Target, NrdH-redoxin from Actinomycetota: MTNPSDQQIEFYWRPGCPFCMTLERSLNKLNVPYAKRNIWENPADAAFVRSVANGNEVVPTVRIGGTSLVNPSAQQVVTTTNAELPGLLESPTQKSAGFRRRLRR

Starting nanobody, numbered sequentially along its chain: QVQLQESGGGLVQAGGSLKLSCTASGLTSSIGSMGWFRQIARKKREFVASIRRDSGRTNYLDSVKGRFIISRDDAKNTLYLQMNSLKPEDTAVYYCAARPRIITRSDVDRLFYWGQGTQVTVSS

Backbone model:
């Protein structure tokens, strides 16, 4: 079944989560685009997190293509994105003009 | 753990074809995707192609798209790379790689399992 994570980075979080805030801040500094999924607002998103975190609602959890990252570092997100969605972090359509840097190869 | 063994490298003339194989063993159920990387001498490894286990979706380096075809045989736990219309700039050591379906913070050194590499040399 096709999943949005095939085309974008999915960031699973909840309000008040300090690790979520830290990871989000780091990803923003690196100009890594992502779609946020609030697990307290969507039961299906909570169920997904439980399915990859041994039944627990561990956040932050990041889904990229066919890979799920449980409480990852920003570097793990970048490395995985370059492997699962090649070119995503170098695409001008994610951030038009002015503040996106192309990753070196 | 997962072990990867490549084969099929060699010397070929420009315009020719070569098929690489990579057999996976060990905890193969933990694999989420497999792929090929290549390394030209004194340069960083570069992504060539990948295939996801769950969907079969493929991705390719732009310069090889249309010339290289990645595929897998699940019954044999074997990954293939059919390389057609080979050019001298395709000369490299080709590495099979596998990535786990789930990664945790403690998995820093295990983002990829790697084979030992197989040399592909394309003469002009």
């Amino acid at each position: 079944m096709t999943n949005p994570s095939d085309q974008q980075i999915e960031f699973y979080w909840r309000p008040g989560c300090p690790f979520c805030m830290t990871l989000e801040r780091s990803l923003n500094k690196l100009n890594v685009p992502y779609a946020k999924r609030n697990i307290w607002e969507n039961p299906a998103d909570a169920a997904f997190v439980r399915s990859v975190a041994n039944g627990n609602e561990v956040v932050p959890t990041v889904r990229i293509g066919g890979t799920s990252l449980v409480n990852p570092s920003a570097q793990q997100v970048v490395t995985t994105t370059n492997a699962e969605l090649p070119g995503l972090l170098e695409s001008p359509t994610q951030k038009s003009a002015g503040f996106r840097r192309r990753l070196r190869r | 753990q997962v072990q990867l063994q490549e084969s099929g490298g060699g010397l070929v003339q420009a315009g020719g074809s070569l098929k690489l194989s990579c057999t996976a063993s060990g905890l193969t159920s933990s694999i989420g995707s497999m792929g090929w990387f290549r390394q030209i001498a004194r340069k960083k490894r570069e992504f060539v192609a990948s295939i996801r286990r769950d969907s079969g979706r493929t991705n390719y380096l732009d310069s090889v798209k249309g010339r290289f075809i990645i595929s897998r045989d699940d019954a044999k736990n074997t990954l293939y790379l059919q390389m057609n219309s080979l050019k001298p700039e395709d000369t490299a050591v080709y590495y099979c790689a596998a990535r786990p379906r789930i990664i945790t913070r403690s998995d820093v050194d295990r983002l990829f399992y790697w084979g030992q590499g197989t040399q592909v040399t394309v003469s002009s």

All structures and outcomes here were computed, by predicting each complex and assessing its interface, and none was measured.

## Mutant 1: D54Y

D54Y, in the binder's CDR2, left predicted binding essentially unchanged. D54 had only grazed target G66, and the tyrosine found no lasting partner, which suggested a peripheral position. Binder R52 gained a hydrogen bond to the target D6 backbone and a salt bridge to target E84, and binder R57 met target Q7, all without net benefit. The starting design remained the current lead.

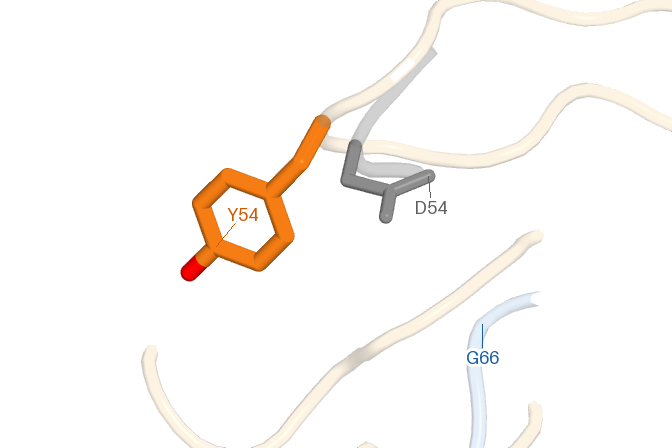
D54Y near target G66, with the old side chain in gray, the new one in orange and the target in blue. In every panel, a dashed line is a polar contact in that particular model; only those that persist from model to model count as bonds in the text.

## Mutant 2: S33T/R101K/T104V/V108S

S33T/R101K/T104V/V108S, spanning CDR1 and CDR3, was a better predicted binder and became the current lead. K101 and V104 kept their predecessors' hydrogen bonds to target S68 and Q76, which used the binder's backbone. T33 lost the serine's hydrogen bond to target E84, and S108 made no stable contact.

The gains lay elsewhere: the backbones of binder P100 and D107 bonded to target T67 and Q76, and binder I103 settled against target L69. CDR3 may have been better seated, though no single mutation could be credited.

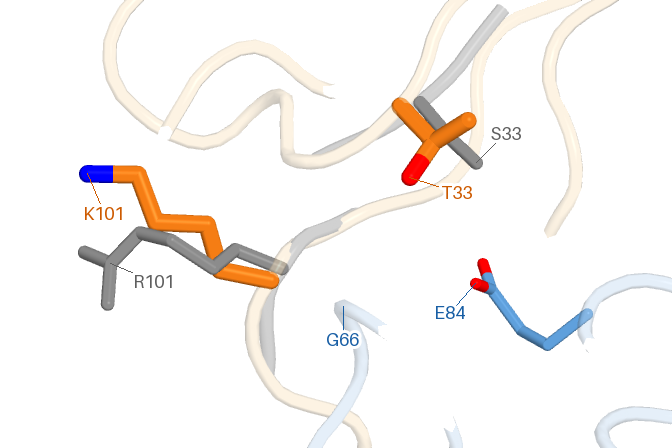
R101K and S33T, with target G66 and E84.

## Mutant 3: R57F/P100V/R105G/D107N

By the model, R57F/P100V/R105G/D107N was far less likely to bind. It could not be placed reliably, so only the old contacts offered clues. In CDR2, R57 had formed a salt bridge with target D6, which phenylalanine cannot do. In CDR3, R105 had hydrogen-bonded to the backbone of target N71 and P72. Removing a proline and adding a glycine may also have loosened the loop.

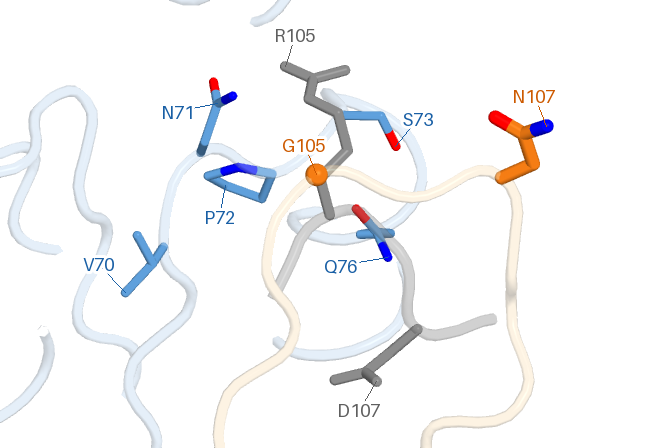
R105G and D107N beside target V70 to S73 and Q76.

## Mutant 4: R57T/R105F

R57T/R105F was predicted to impair binding severely, and gave no trustworthy complex. Threonine could not supply a positive charge opposite target D6, nor could a phenyl ring donate hydrogen bonds to target N71 and P72. Binder P100 and D107 were intact this time, so replacing these arginines sufficed, although their shares of the loss were unresolved.

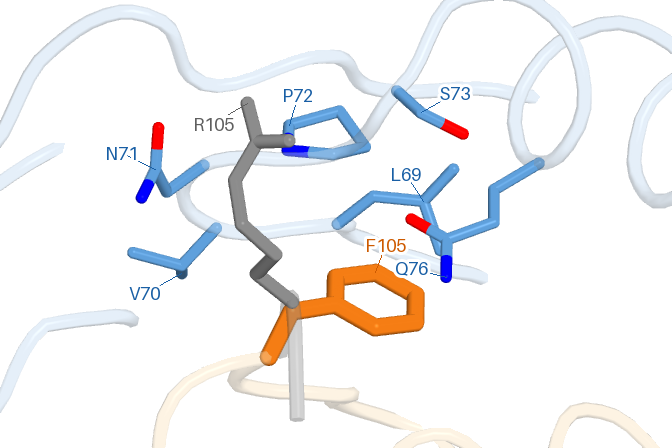
R105F with target L69 to S73 and Q76.

## Mutant 5: R52I/I102N/R105S/S108L

R52I/I102N/R105S/S108L made a much poorer predicted binder, with no dependable position on the target. In the current lead, CDR2 residue R52 paired with target D6 and lay against target G65 and G66, while binder I102 rested on target V52. The mutations removed that charge, made the hydrophobic side chain polar and shortened R105. Any of these could have contributed.

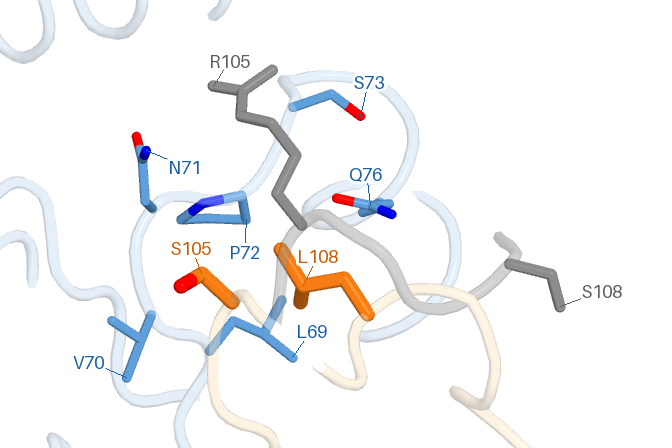
R105S and S108L, with target L69 to S73 and Q76.

## Mutant 6: R99Q/I103P/D109Y/F112Y

The CDR3 set R99Q/I103P/D109Y/F112Y greatly impaired predicted binding, and its placement was uncertain. The backbone of binder I103 had paired with target strand residues S68 and V70, and proline lacks the amide hydrogen used in such pairing. Glutamine also removed the charge behind R99's salt bridge to target E84. The tyrosines, replacing residues that touched target Q75 and A83, were further suspects.

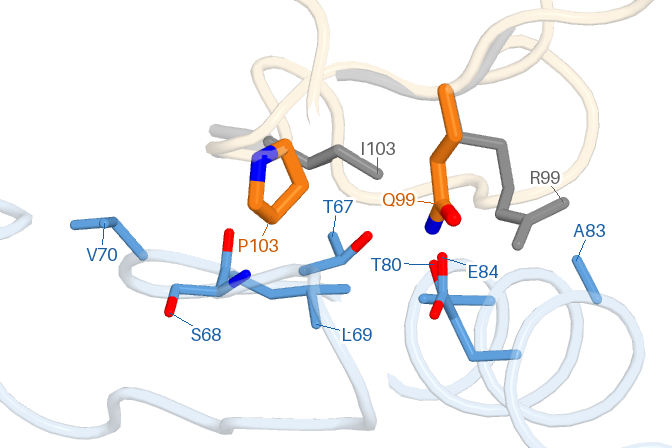
I103P and R99Q laid onto the earlier design's pose, with target T67 to V70, T80, A83 and E84.

## Mutant 7: R99N/I103S

With R99N/I103S, the nanobody was much less likely to bind, by the model. No reliable complex emerged. Serine could in principle keep the backbone pairing, but offered little to replace the isoleucine's packing against target T67 and L69. Asparagine lacked both the reach and the charge of R99, which had lain against target A83 and E84. Small polar side chains may have covered this surface poorly.

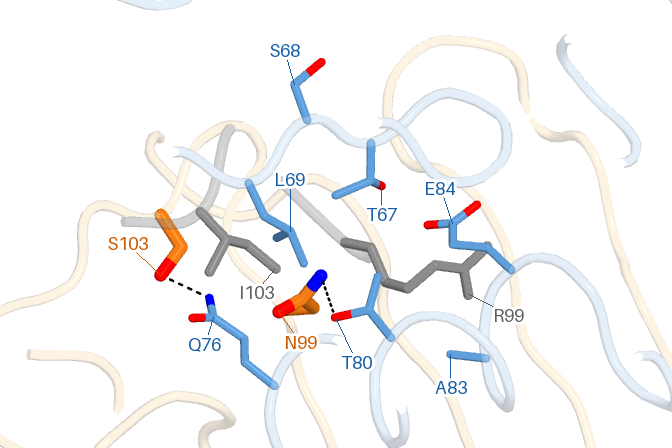
I103S and R99N, with target T67 to L69, Q76, T80, A83 and E84.

## Mutant 8: R105Y

R105Y alone produced a far poorer predicted binder. The tyrosine lay against target N71 and its backbone paired with target V70, but the arginine's hydrogen bonds to target N71, P72 and Q76 were gone. Binder V104 and D107 also lost their bonds to Q76, and binder D109 left target Q75. This isolated position 105 as sensitive, perhaps because arginine helped set how the surrounding loop met the target helix.

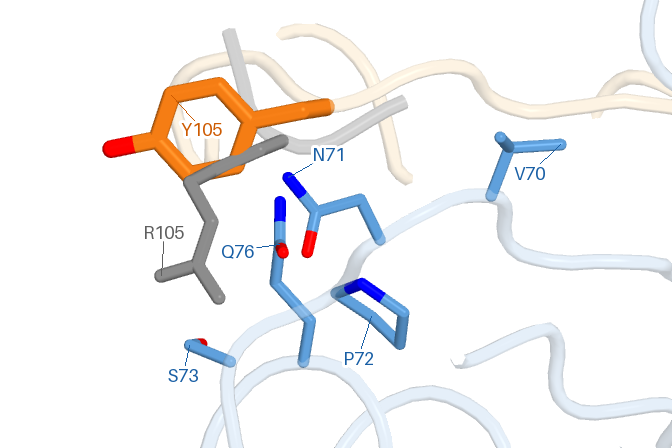
R105Y beside target V70 to S73 and Q76.

## Mutant 9: I102Y/R105T

I102Y/R105T was predicted to impair binding heavily, and the model settled on no convincing arrangement. Threonine was probably too short to stand in for R105 near target N71 and P72, and tyrosine may have been too bulky against target V52. Given the sensitivity of position 105, the result said little about I102Y itself.

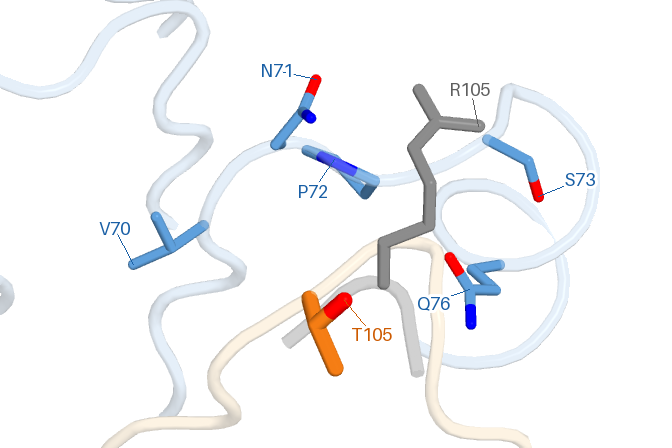
R105T with target V70 to S73 and Q76.

## Mutant 10: V104I

V104I was about as likely to bind as the current lead, by the model, and was not kept. The backbone hydrogen bond from this CDR3 position to target Q76 persisted, as it had with threonine and valine. The extra carbon apparently found nothing useful to touch.

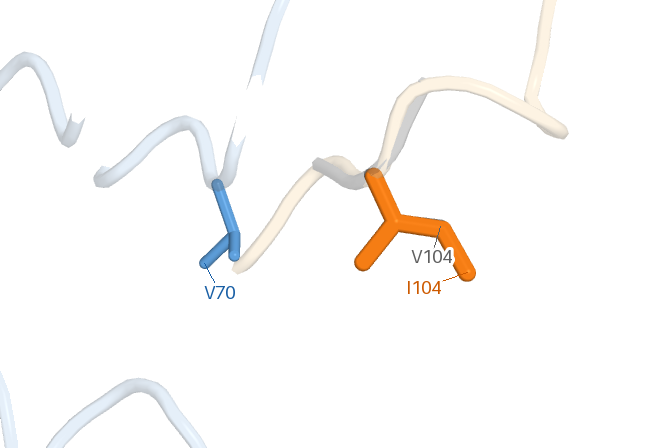
V104I near target V70.

## Mutant 11: I102S

The single mutation I102S gave a much poorer predicted binder that could not be docked with confidence. I102 had made a hydrophobic contact with V52, on a target helix, and sat between binder residues that paired with the target strand. A small hydroxyl side chain probably could not cover V52 or anchor this part of CDR3.

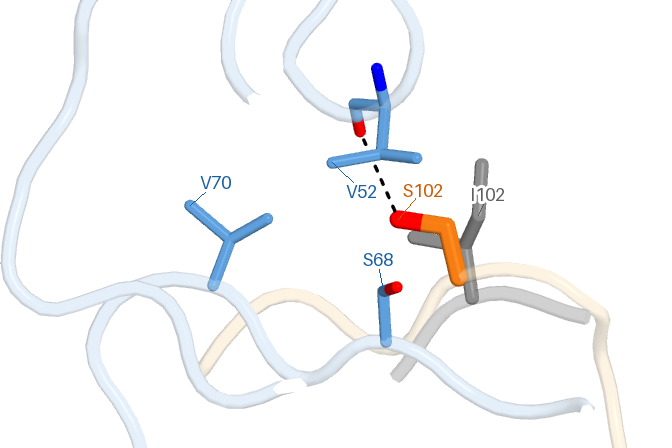
I102S with target V52, S68 and V70.

## Mutant 12: I103V

I103V was predicted to improve binding and was carried forward as the current lead. Valine kept the backbone pairing with target S68 and V70 and the packing against L69, but no longer leaned on T67. Binder R99 now hydrogen-bonded to T67, and binder N59 met target P86.

Binder R105 exchanged its bonds to target N71 and P72 for a backbone pairing with V70, so those earlier bonds were not essential. Binder V104 also released target Q76. The smaller, still β-branched residue may have let CDR3 lie more closely along the strand.

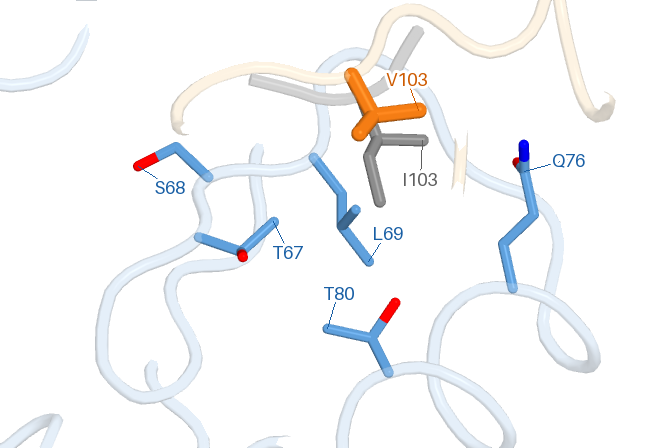
I103V with target T67 to L69, Q76 and T80.

## Mutant 13: R57K/L111I

R57K/L111I was far less likely to bind, by the model. K57 kept the positive charge but only brushed target D6, losing the salt bridge, whereas I111 in CDR3 retained the leucine's contacts with target Q76 and T79. Binder R52 also came away from target G65 and binder R99 from target T80, though binder F112 gained target T79. The contacts pointed toward R57K, but neither mutation was tested alone.

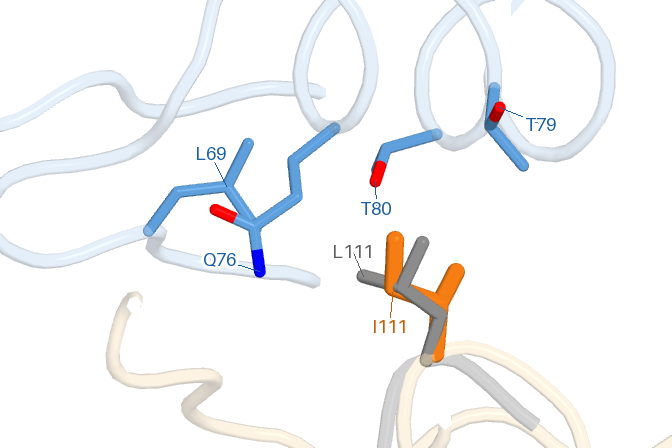
L111I with target L69, Q76, T79 and T80.

## Mutant 14: R99I/L111I

R99I/L111I yielded a better predicted binder, which became the current lead. I99 kept only the packing against target T67, giving up the arginine's hydrogen bonds and its salt bridge to target E84. I111 touched target Q76 but no longer T79. Meanwhile, binder framework residues F37 and F47 met target A83, and the binder S108 backbone bonded to Q76.

A compact hydrophobic residue at 99 may have let the target helix approach the framework. L111I had now appeared with opposite outcomes, and its own effect remained unknown.

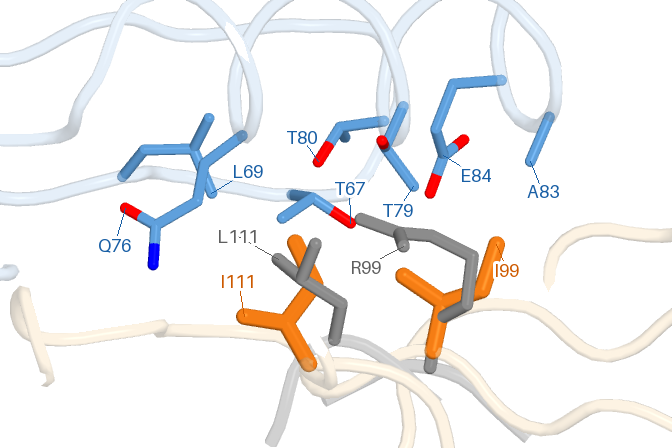
R99I and L111I, with target T67, L69, Q76, T79, T80, A83 and E84.

## Mutant 15: R57L/P100Y/V104T/S106V

Predicted binding was sharply impaired by R57L/P100Y/V104T/S106V. L57 still touched target D6, Y100 kept the backbone bond to target T67, and positions 104 and 106 stayed marginal. Binder I99 lost target T67 and binder F112 lost target T80, while binder R105 bonded to target N71 and binder I111 reached target T79. These modest shifts did not explain so large a drop. Losing the charge near D6 or the proline's rigidity might have mattered.

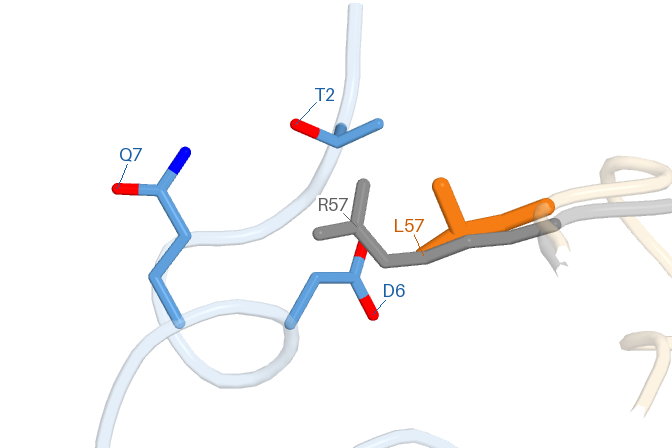
R57L with target T2, D6 and Q7.

## Mutant 16: S50E/I99S/S106G/I111M

S50E/I99S/S106G/I111M was a far poorer predicted binder, with no well-defined binding mode. In CDR2, S50 had sat at the edge of target A83, so glutamate may have brought a negative charge too near target E84. I99S removed the hydrophobic side chain that met target T67, while glycine and methionine added flexibility near target Q76. These possible causes could not be separated.

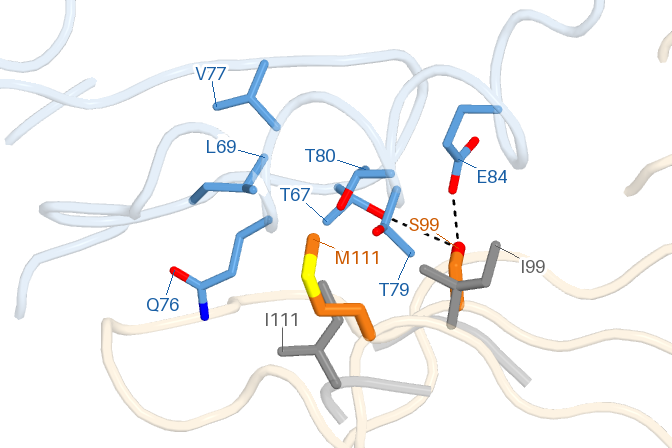
I111M and I99S, with target T67, L69, Q76, V77, T79, T80 and E84.

## Mutant 17: F112Y

By the model, F112Y made binding much less likely. F112 had rested on target helix residues T79, T80 and A83. The tyrosine added a hydrogen bond to the T79 backbone but lost T80. Binder I111 gained target T79 and T80, and binder D109 bonded to target S73, so the contacts alone did not account for the result. Accommodating a hydroxyl may have shifted the ring from a better fit.

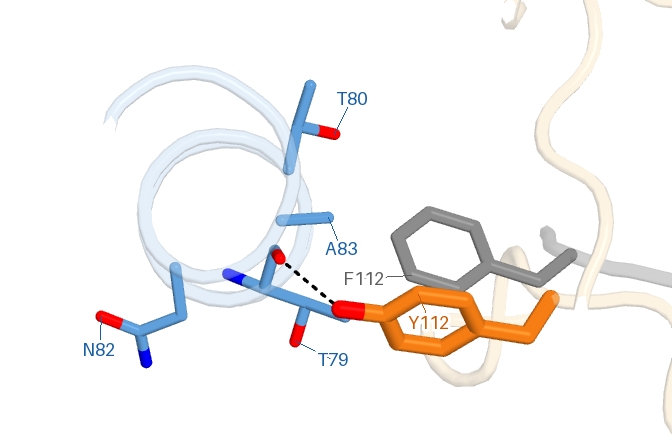
F112Y with target T79, T80, N82 and A83.

## Final design

Mutant 14 was the best overall and a far better predicted binder than the start, with a confidently modelled interface. It carried S33T/R99I/R101K/I103V/T104V/V108S/L111I, accumulated from mutants 2, 12 and 14.

Final sequence: QVQLQESGGGLVQAGGSLKLSCTASGLTSSIGTMGWFRQIARKKREFVASIRRDSGRTNYLDSVKGRFIISRDDAKNTLYLQMNSLKPEDTAVYYCAAIPKIVVRSDSDRIFYWGQGTQVTVSS

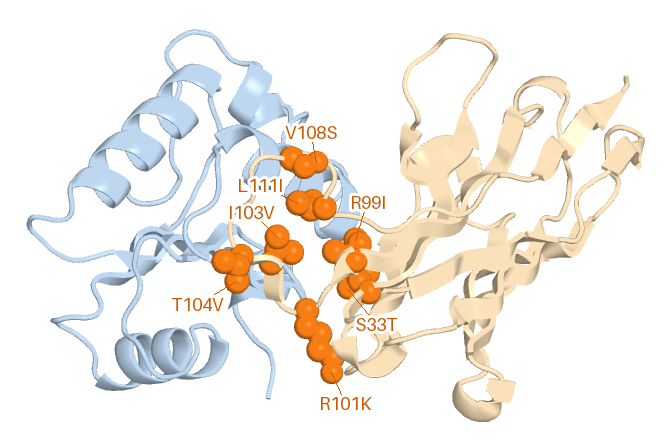
The whole final complex, with the target in pale blue, the binder in pale orange and side chains that differ from the start as orange spheres.

## What the predictions favored

The predictions favored a CDR3 whose backbone ran along target strand T67 to V70, bonded through binder P100, K101, V103 and R105. Hydrophobic side chains flanked this pairing: I102 on target V52, valine in preference to isoleucine at 103 on target L69, and I99 on target T67. Position 105 favored arginine, whereas 101 accepted arginine or lysine and 104 accepted valine or isoleucine.

The target helix from Q76 to E84 suited mostly nonpolar partners, namely binder I111, F112 and framework F37 and F47, with hydrogen bonds from the S108 backbone and, in the final model, T33. A salt bridge from position 99 was dispensable. Near target D6, the best designs kept binder R52 and R57, although neither was changed alone and only R52 retained its salt bridge at the end.

The clearest things to avoid were serine at binder position 102 and tyrosine at 105 or 112, each predicted to impair binding greatly by itself. Combined mutations argued more tentatively against other replacements of R105, loss of R52 or R57, proline or serine at 103, and neutral polar residues at 99.